Nanobody substitutions against a Wohlfahrtiimonas helix-turn-helix protein

A phenylalanine closes a strongly hydrophobic stretch of strand in the target, a helix-turn-helix domain-containing protein from Wohlfahrtiimonas. The sequence used here may be just one domain of that protein.

Target sequence: MTKKSLTNKLVYMLDILSHTSLNKLEAPRYGDTCINSTKSELEAKGCKFDHVDEMIPNRFGSESKFRRYYLIFIPEHLQKELDEYRKEKSAQPSKVKAPHSGTK

Starting nanobody (VHH): QVQLQESGGGLVQAGGSLRLSCAASGRTGSIIRMGWYRQAPGKERELVATITSKGKAFYADSVRGRFTIARDNAKNTVYLQMNSLNPEDTAVYYCNALQLNRASGLLYDYWGQGTQVTVSS

Predicted structure:
Amino acid sequence: MTKKSLTNKLVYMLDILSHTSLNKLEAPRYGDTCINSTKSELEAKGCKFDHVDEMIPNRFGSESKFRRYYLIFIPEHLQKELDEYRKEKSAQPSKVKAPHSGTK
Amino acid sequence: QVQLQESGGGLVQAGGSLRLSCAASGRTGSIIRMGWYRQAPGKERELVATITSKGKAFYADSVRGRFTIARDNAKNTVYLQMNSLNPEDTAVYYCNALQLNRASGLLYDYWGQGTQVTVSS
Repeated sequence: MTKKSLTNKLVYMLDILSHTSLNKLEAPRYGDTCINSTKSELEAKGCKFDHVDEMIPNRFGSESKFRRYYLIFIPEHLQKELDEYRKEKSAQPSKVKAPHSGTK
Repeated sequence: QVQLQESGGGLVQAGGSLRLSCAASGRTGSIIRMGWYRQAPGKERELVATITSKGKAFYADSVRGRFTIARDNAKNTVYLQMNSLNPEDTAVYYCNALQLNRASGLLYDYWGQGTQVTVSS
């Protein structure tokens, strides 16, 4: 309780997964090269996932299967860590500020 | 694009039971999870129970064994049977639906307006 159970990468990905489903082809857009490992780590800490399979037929009768994962449950202790992460993220709006940019 | 309508709330004595219903209407394809959250005065909204389109249910520890969630996929309706109610269950109960847009991969949360449940001692 006094120490974080999630690494910075895991809490970042938990934030993404709370509003985006992903398959293994999409996860690298967020810097996650192994969505199955991320899913397994979060499951070990009490998160629950489900999936839908996406079948992409080719012209010659075979299909490629892509499993799309979506987060269906976040345990309370991880929700608290996610909430803290979101507060800290919003409290540092100037961290990526360019010298002449007004973006925030 | 999904509207949620709760019903079944009200006043009940401690030890009693209530059954909440929530019907989804509109563009209801790919609703992968429905559930119930609640918010008591001065508290944060908290999860009560969820159920997936495949029928897998998850419960908050505080309601496990007393509440049962069920889902009728054909009617896009979720039910919460609440037994052995105590005053700490008093809250506004909100229906929630999670929809997967398969084209974009985005998840959209929809919320009902809430229904009051009051448990008197």

That phenylalanine is the target's F73. Residues are numbered sequentially along each chain, not by an antibody scheme. All structures and binding changes below are computational predictions, not experimental observations. A script chose the substitutions, and each round was built on and compared with the current lead, the best design up to that point. The first lead was the starting nanobody, which could not be placed reliably on the target.

Round 1. I32L in CDR1, with L100T, L106I and L107F in CDR3, reduced predicted binding. The set reshaped several aliphatic side chains, made one polar and made another aromatic. Neither parent nor variant settled into a dependable position, so no contact could account for the loss.

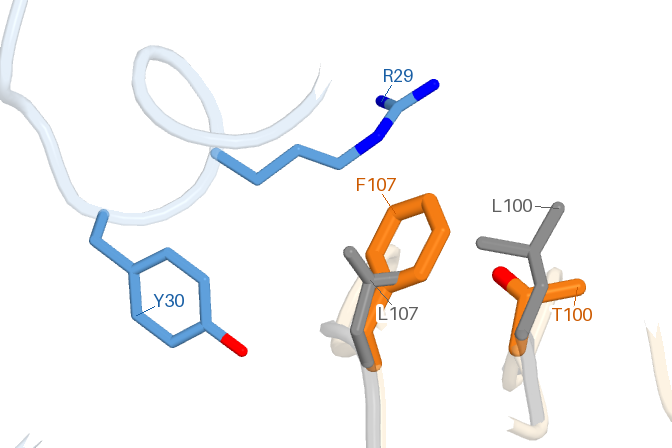
Binder substitutions L107F and L100T near target R29 and Y30, with the old binder laid onto the new pose and, as in all close-ups, old side chains gray, new ones orange and target residues blue. Only one of the repeated predictions is pictured each time, with dashes for its possible hydrogen bonds; some don't hold up in repeat predictions, and the text doesn't count them.

Round 2. The combination of R33P in CDR1, K54N in CDR2, and R102Q and L106I in CDR3 was predicted to diminish binding. It removed positive charge from all three loops and put a rigid proline into CDR1. With the binding mode still unresolved, the effects of charge and loop shape could not be separated.

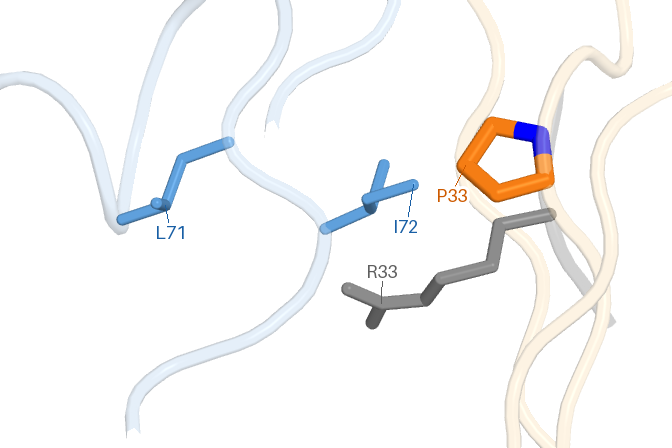
R33P beside target L71 and I72.

Round 3. With G105L alone, predicted binding was reduced. Glycine allows backbone angles that leucine does not, so the substitution may have strained CDR3 or added unwelcome bulk. There was no reliable complex against which to check either idea.

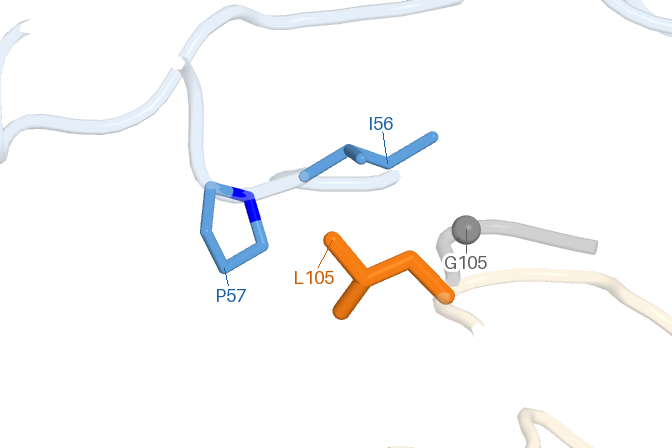
G105L near target I56 and P57, with the old binder laid onto the new pose.

Round 4. I32F, R33Q, K54S and G105E went in together, and predicted binding fell. The loops lost two basic residues and gained an acid and an aromatic ring. The nanobody's placement remained uncertain, and no single substitution could be blamed.

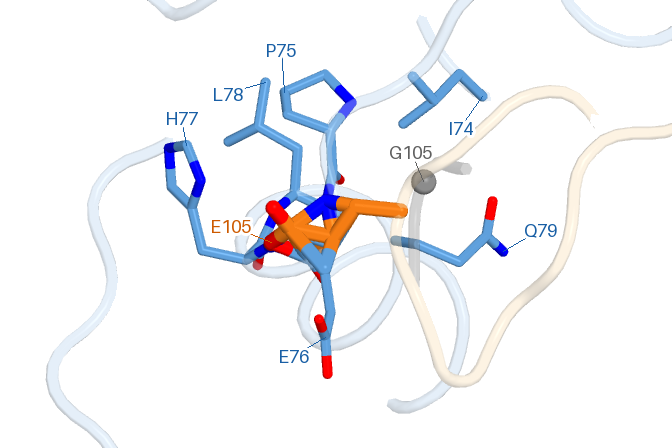
G105E near target residues I74 through Q79, with the old binder laid onto the new pose.

Round 5. F58Y in CDR2, joined by L100F, L106P and L107Y in CDR3, was predicted to diminish binding. Trading leucines for rings and a proline made CDR3 bulkier and probably stiffer. No trustworthy interface emerged, and the result applied only to the set as a whole.

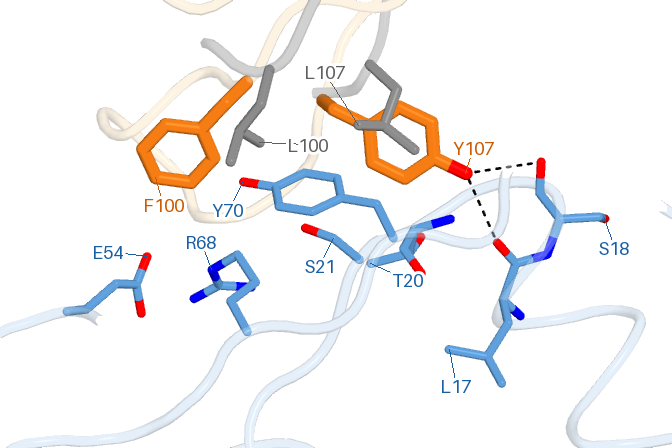
L107Y and L100F with target residues including T20, S21, R68 and Y70.

Round 6. For G29F, K54R, L100I and L106P, predicted binding was again reduced. Two of these were conservative, while the others took a flexible glycine out of CDR1 and constrained CDR3. The model remained too uncertain to show which mattered.

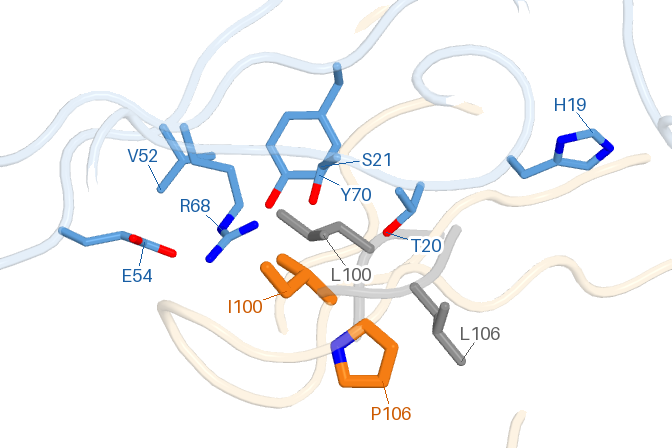
L100I and L106P with target residues including H19, T20, V52 and Y70.

Round 7. The single substitution I32W lowered predicted binding. A large indole offers more hydrophobic surface than isoleucine, but that helps only where there is room to bury it. Here it gave CDR1 no defined hold on the target.

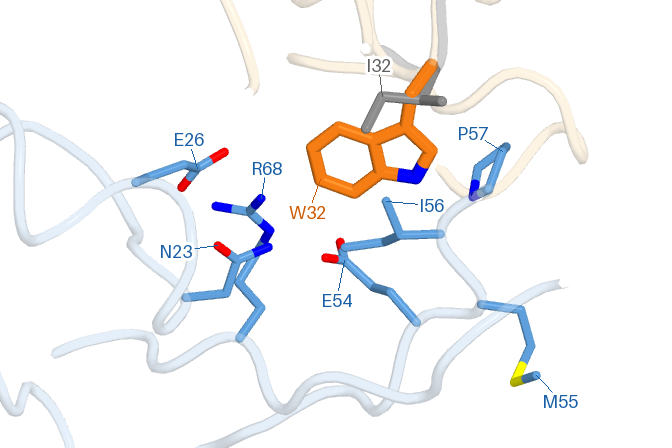
I32W near target E26, E54, I56 and R68, with the old binder laid onto the new pose.

Round 8. Predicted binding was reduced by I32L, F58S, R102W and G105S. CDR2 gave up an aromatic ring, while CDR3 gained one at the cost of a positive charge. The complex was still ill defined, leaving the cause open.

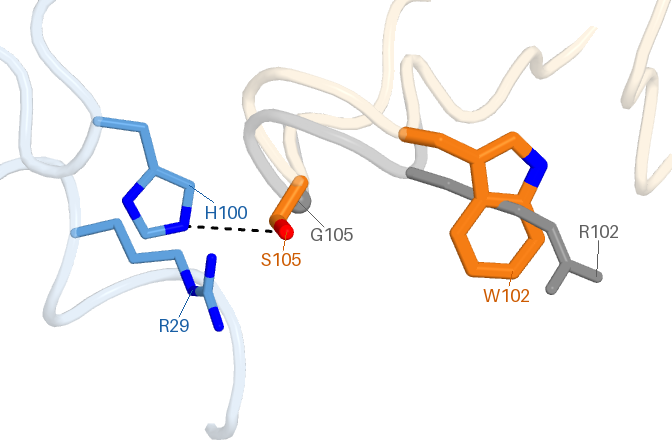
G105S and R102W near target R29 and H100, with the old binder laid onto the new pose.

Round 9. R33W, K54G, L100V and L107F were together predicted to diminish binding. The set exchanged charged residues for uncharged ones and resized two CDR3 side chains, without yielding a credible docking position. The starting nanobody remained the current lead.

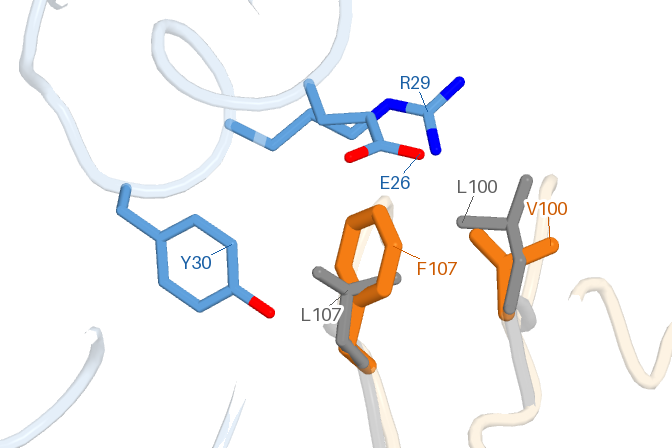
L107F and L100V near target E26, R29 and Y30, with the old binder laid onto the new pose.

Round 10. L106P on its own reduced predicted binding. Proline removes a backbone NH and restricts the chain, which may have disfavored a useful CDR3 shape, although no dependable contacts were available to confirm it. This substitution could also have contributed to the losses in rounds 5 and 6.

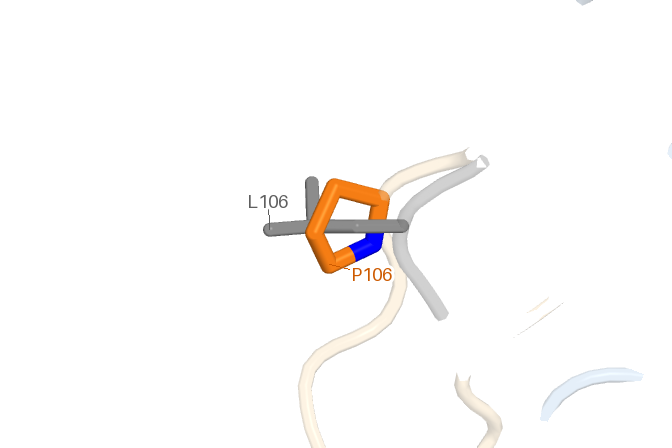
L106P, with the old binder laid onto the new pose and no target residue close enough to be drawn.

Round 11. F58Y on its own improved predicted binding. Where the phenylalanine version had no settled position, the variant docked with its Y58 against target K48, I72 and F73. Tyrosine plausibly suits this spot because its ring can cover hydrophobic side chains while its hydroxyl tolerates the polar surroundings of a lysine, though no hydrogen bond was assigned to it. The same substitution had been part of the unfavorable set in round 5, so the CDR3 changes there had apparently masked its benefit. Y58 was carried forward in the new lead.

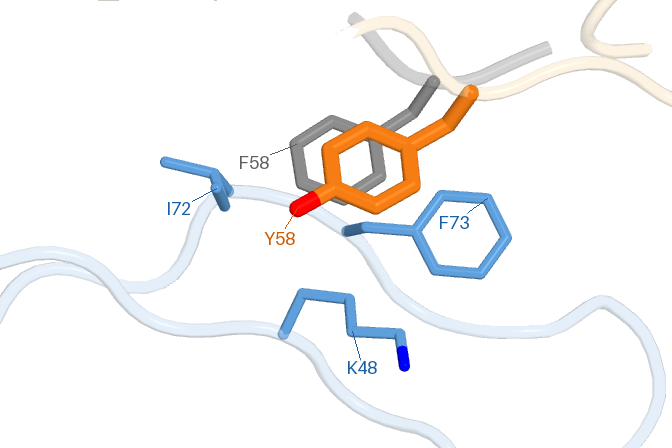
F58Y with target K48, I72 and F73.

Round 12. G105P left predicted binding essentially unchanged. The backbone of the binder's G105 had hydrogen-bonded to T20 and S21 in a target loop, including a main-chain pairing with S21. Proline kept the bonds to S21 but rested against T20 instead of bonding to it, and binder R102 lost its contact with target V52. The new packing may have roughly offset those losses. The current lead kept its glycine.

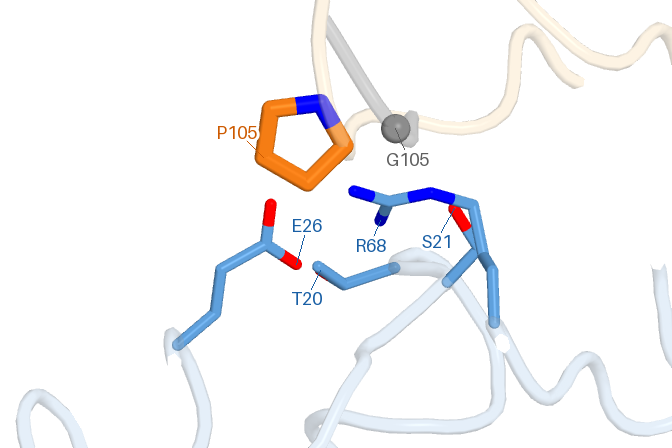
G105P with target T20, S21, E26 and R68.

Round 13. I31F and I32E in CDR1, with A103S and G105P in CDR3, were predicted to boost binding greatly. The nanobody shifted on the target, and its R33 gained a hydrogen bond to the backbone of target L71, while binder K54 and R102 gave up their packing on target D50 and V52, respectively. E32 lay against target Y70 as isoleucine had, and P105 retained the bonds to S21 but not the one to T20. Positions 31 and 103 made no lasting target contact before or after. Since G105P alone had been neutral, the gain appeared to need at least one of the other substitutions, perhaps to reseat the loops. All four were carried into the new lead.

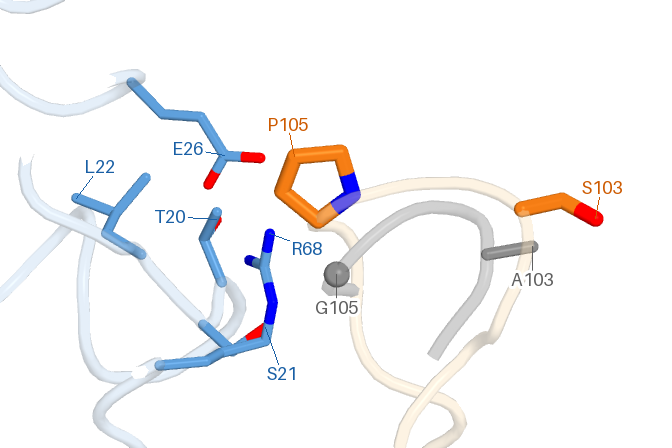
G105P and A103S with target T20, S21, L22, E26 and R68.

Round 14. With E32I, K54R, L100I and P105G, predicted binding was sharply reduced. In the current lead, binder E32 had leaned on target Y70, L100 had covered V52 and Y70, P105 had bonded to S21, and K54 had only grazed D50. The variant no longer docked convincingly. Undoing half of round 13 may have been responsible, but isoleucine's branching close to the backbone could also have spoiled the fit at position 100.

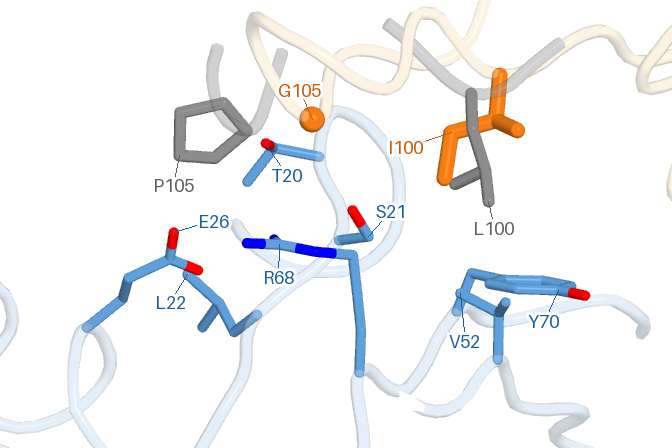
P105G and L100I with target residues including T20, S21, V52 and Y70.

Round 15. T50P in CDR2 was predicted to diminish binding severely. The binder's T50 had hydrogen-bonded to the backbone of target I72, and with proline there the complex lost its defined arrangement. Proline has no hydroxyl to make that bond and also constrains the local backbone, and either may have been costly in this particular sequence. The current lead stood.

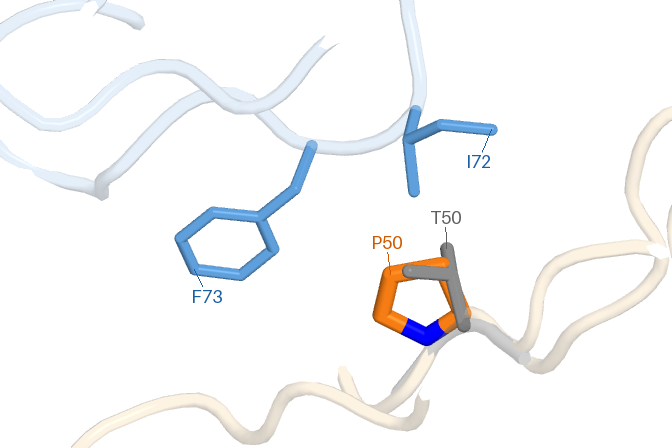
T50P beside target I72 and F73, with the variant laid onto the earlier design's pose.

Round 16. E32I, K56R, P105G and L106P brought a large drop in predicted binding. Binder K56 had made no persistent contact and L106 had merely brushed target H19 and T20, whereas E32 and P105 had engaged Y70 and S21. No reliable placement survived. The reversions at 32 and 105 were shared with round 14, which suggested that one or both mattered in this background. L106P had been unfavorable by itself, however, so the case was not clean.

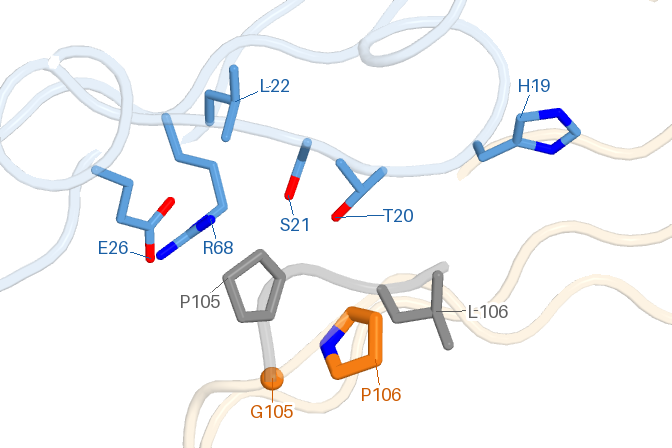
P105G and L106P with target residues including H19, T20 and S21.

Round 17. T50P, paired with Y108L in CDR3, improved predicted binding. P50 gave up threonine's hydrogen bond to the I72 backbone and instead nestled against target I72 and F73, a reasonable setting for its nonpolar ring. Neither tyrosine nor leucine at 108 touched the target consistently. Yet Y108L was the only difference from round 15, so it turned a heavy predicted loss into a gain. The contacts did not explain this, though an indirect effect on CDR3 conformation was possible. Y108L was never tried without P50, and both were kept.

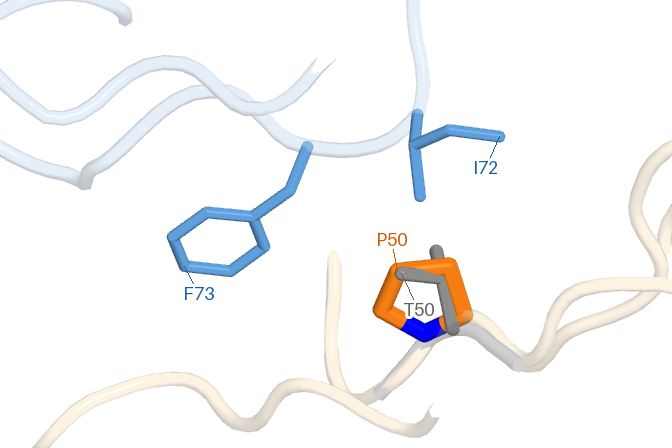
T50P with target I72 and F73.

The round 17 design was the best overall, carrying I31F, I32E, T50P, F58Y, A103S, G105P and Y108L. Its predicted binding was far better than that of the starting nanobody, although the modelled interface was only moderately certain.

Final nanobody: QVQLQESGGGLVQAGGSLRLSCAASGRTGSFERMGWYRQAPGKERELVAPITSKGKAYYADSVRGRFTIARDNAKNTVYLQMNSLNPEDTAVYYCNALQLNRSSPLLLDYWGQGTQVTVSS

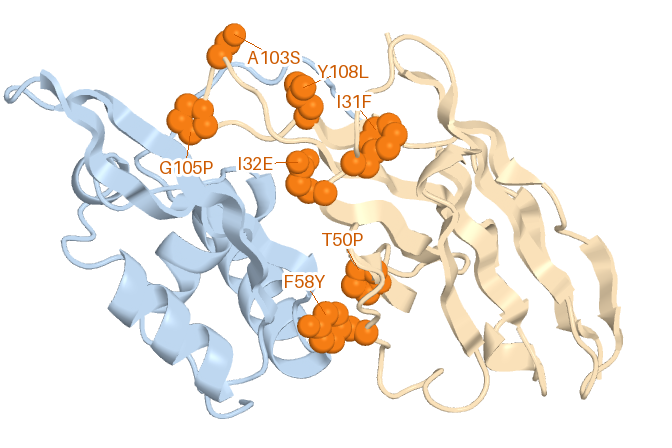
The whole final complex, with the target pale blue, the binder pale orange and the side chains that differ from the start shown as orange spheres.

The predictions favor a binder that covers the target's hydrophobic strand residues while pairing with the backbone of its H19 to S21 segment. Around target I72 and F73, they favor tyrosine at binder position 58, which also reaches K48, supported by framework L47 on F73, T52 on I72 and P50 on both. At position 50, threonine's hydrogen bond served alongside Y108, while proline was favored only alongside L108. Binder R33 adds a long side chain that lies on I72 and bonds to the L71 backbone. Target Y70 is met by E32 and by an aliphatic L100, which also covers V52, though neither side chain was shown in isolation to be the best choice.

In CDR3, backbone geometry appears to matter most. Glycine or proline at 105 allows bonding to target S21, with proline present in the strongest predicted designs, and L107 pairs with the H19 main chain while lying across H19, T20 and S21. The predictions argue against tryptophan at 32, leucine at 105 and proline at 106, at least in the starting background. They also disfavor P50 without L108, and the sets that reverted 32 and 105 together. Framework E46 remains close to the like-charged target E76, a possible repulsion that no round tested.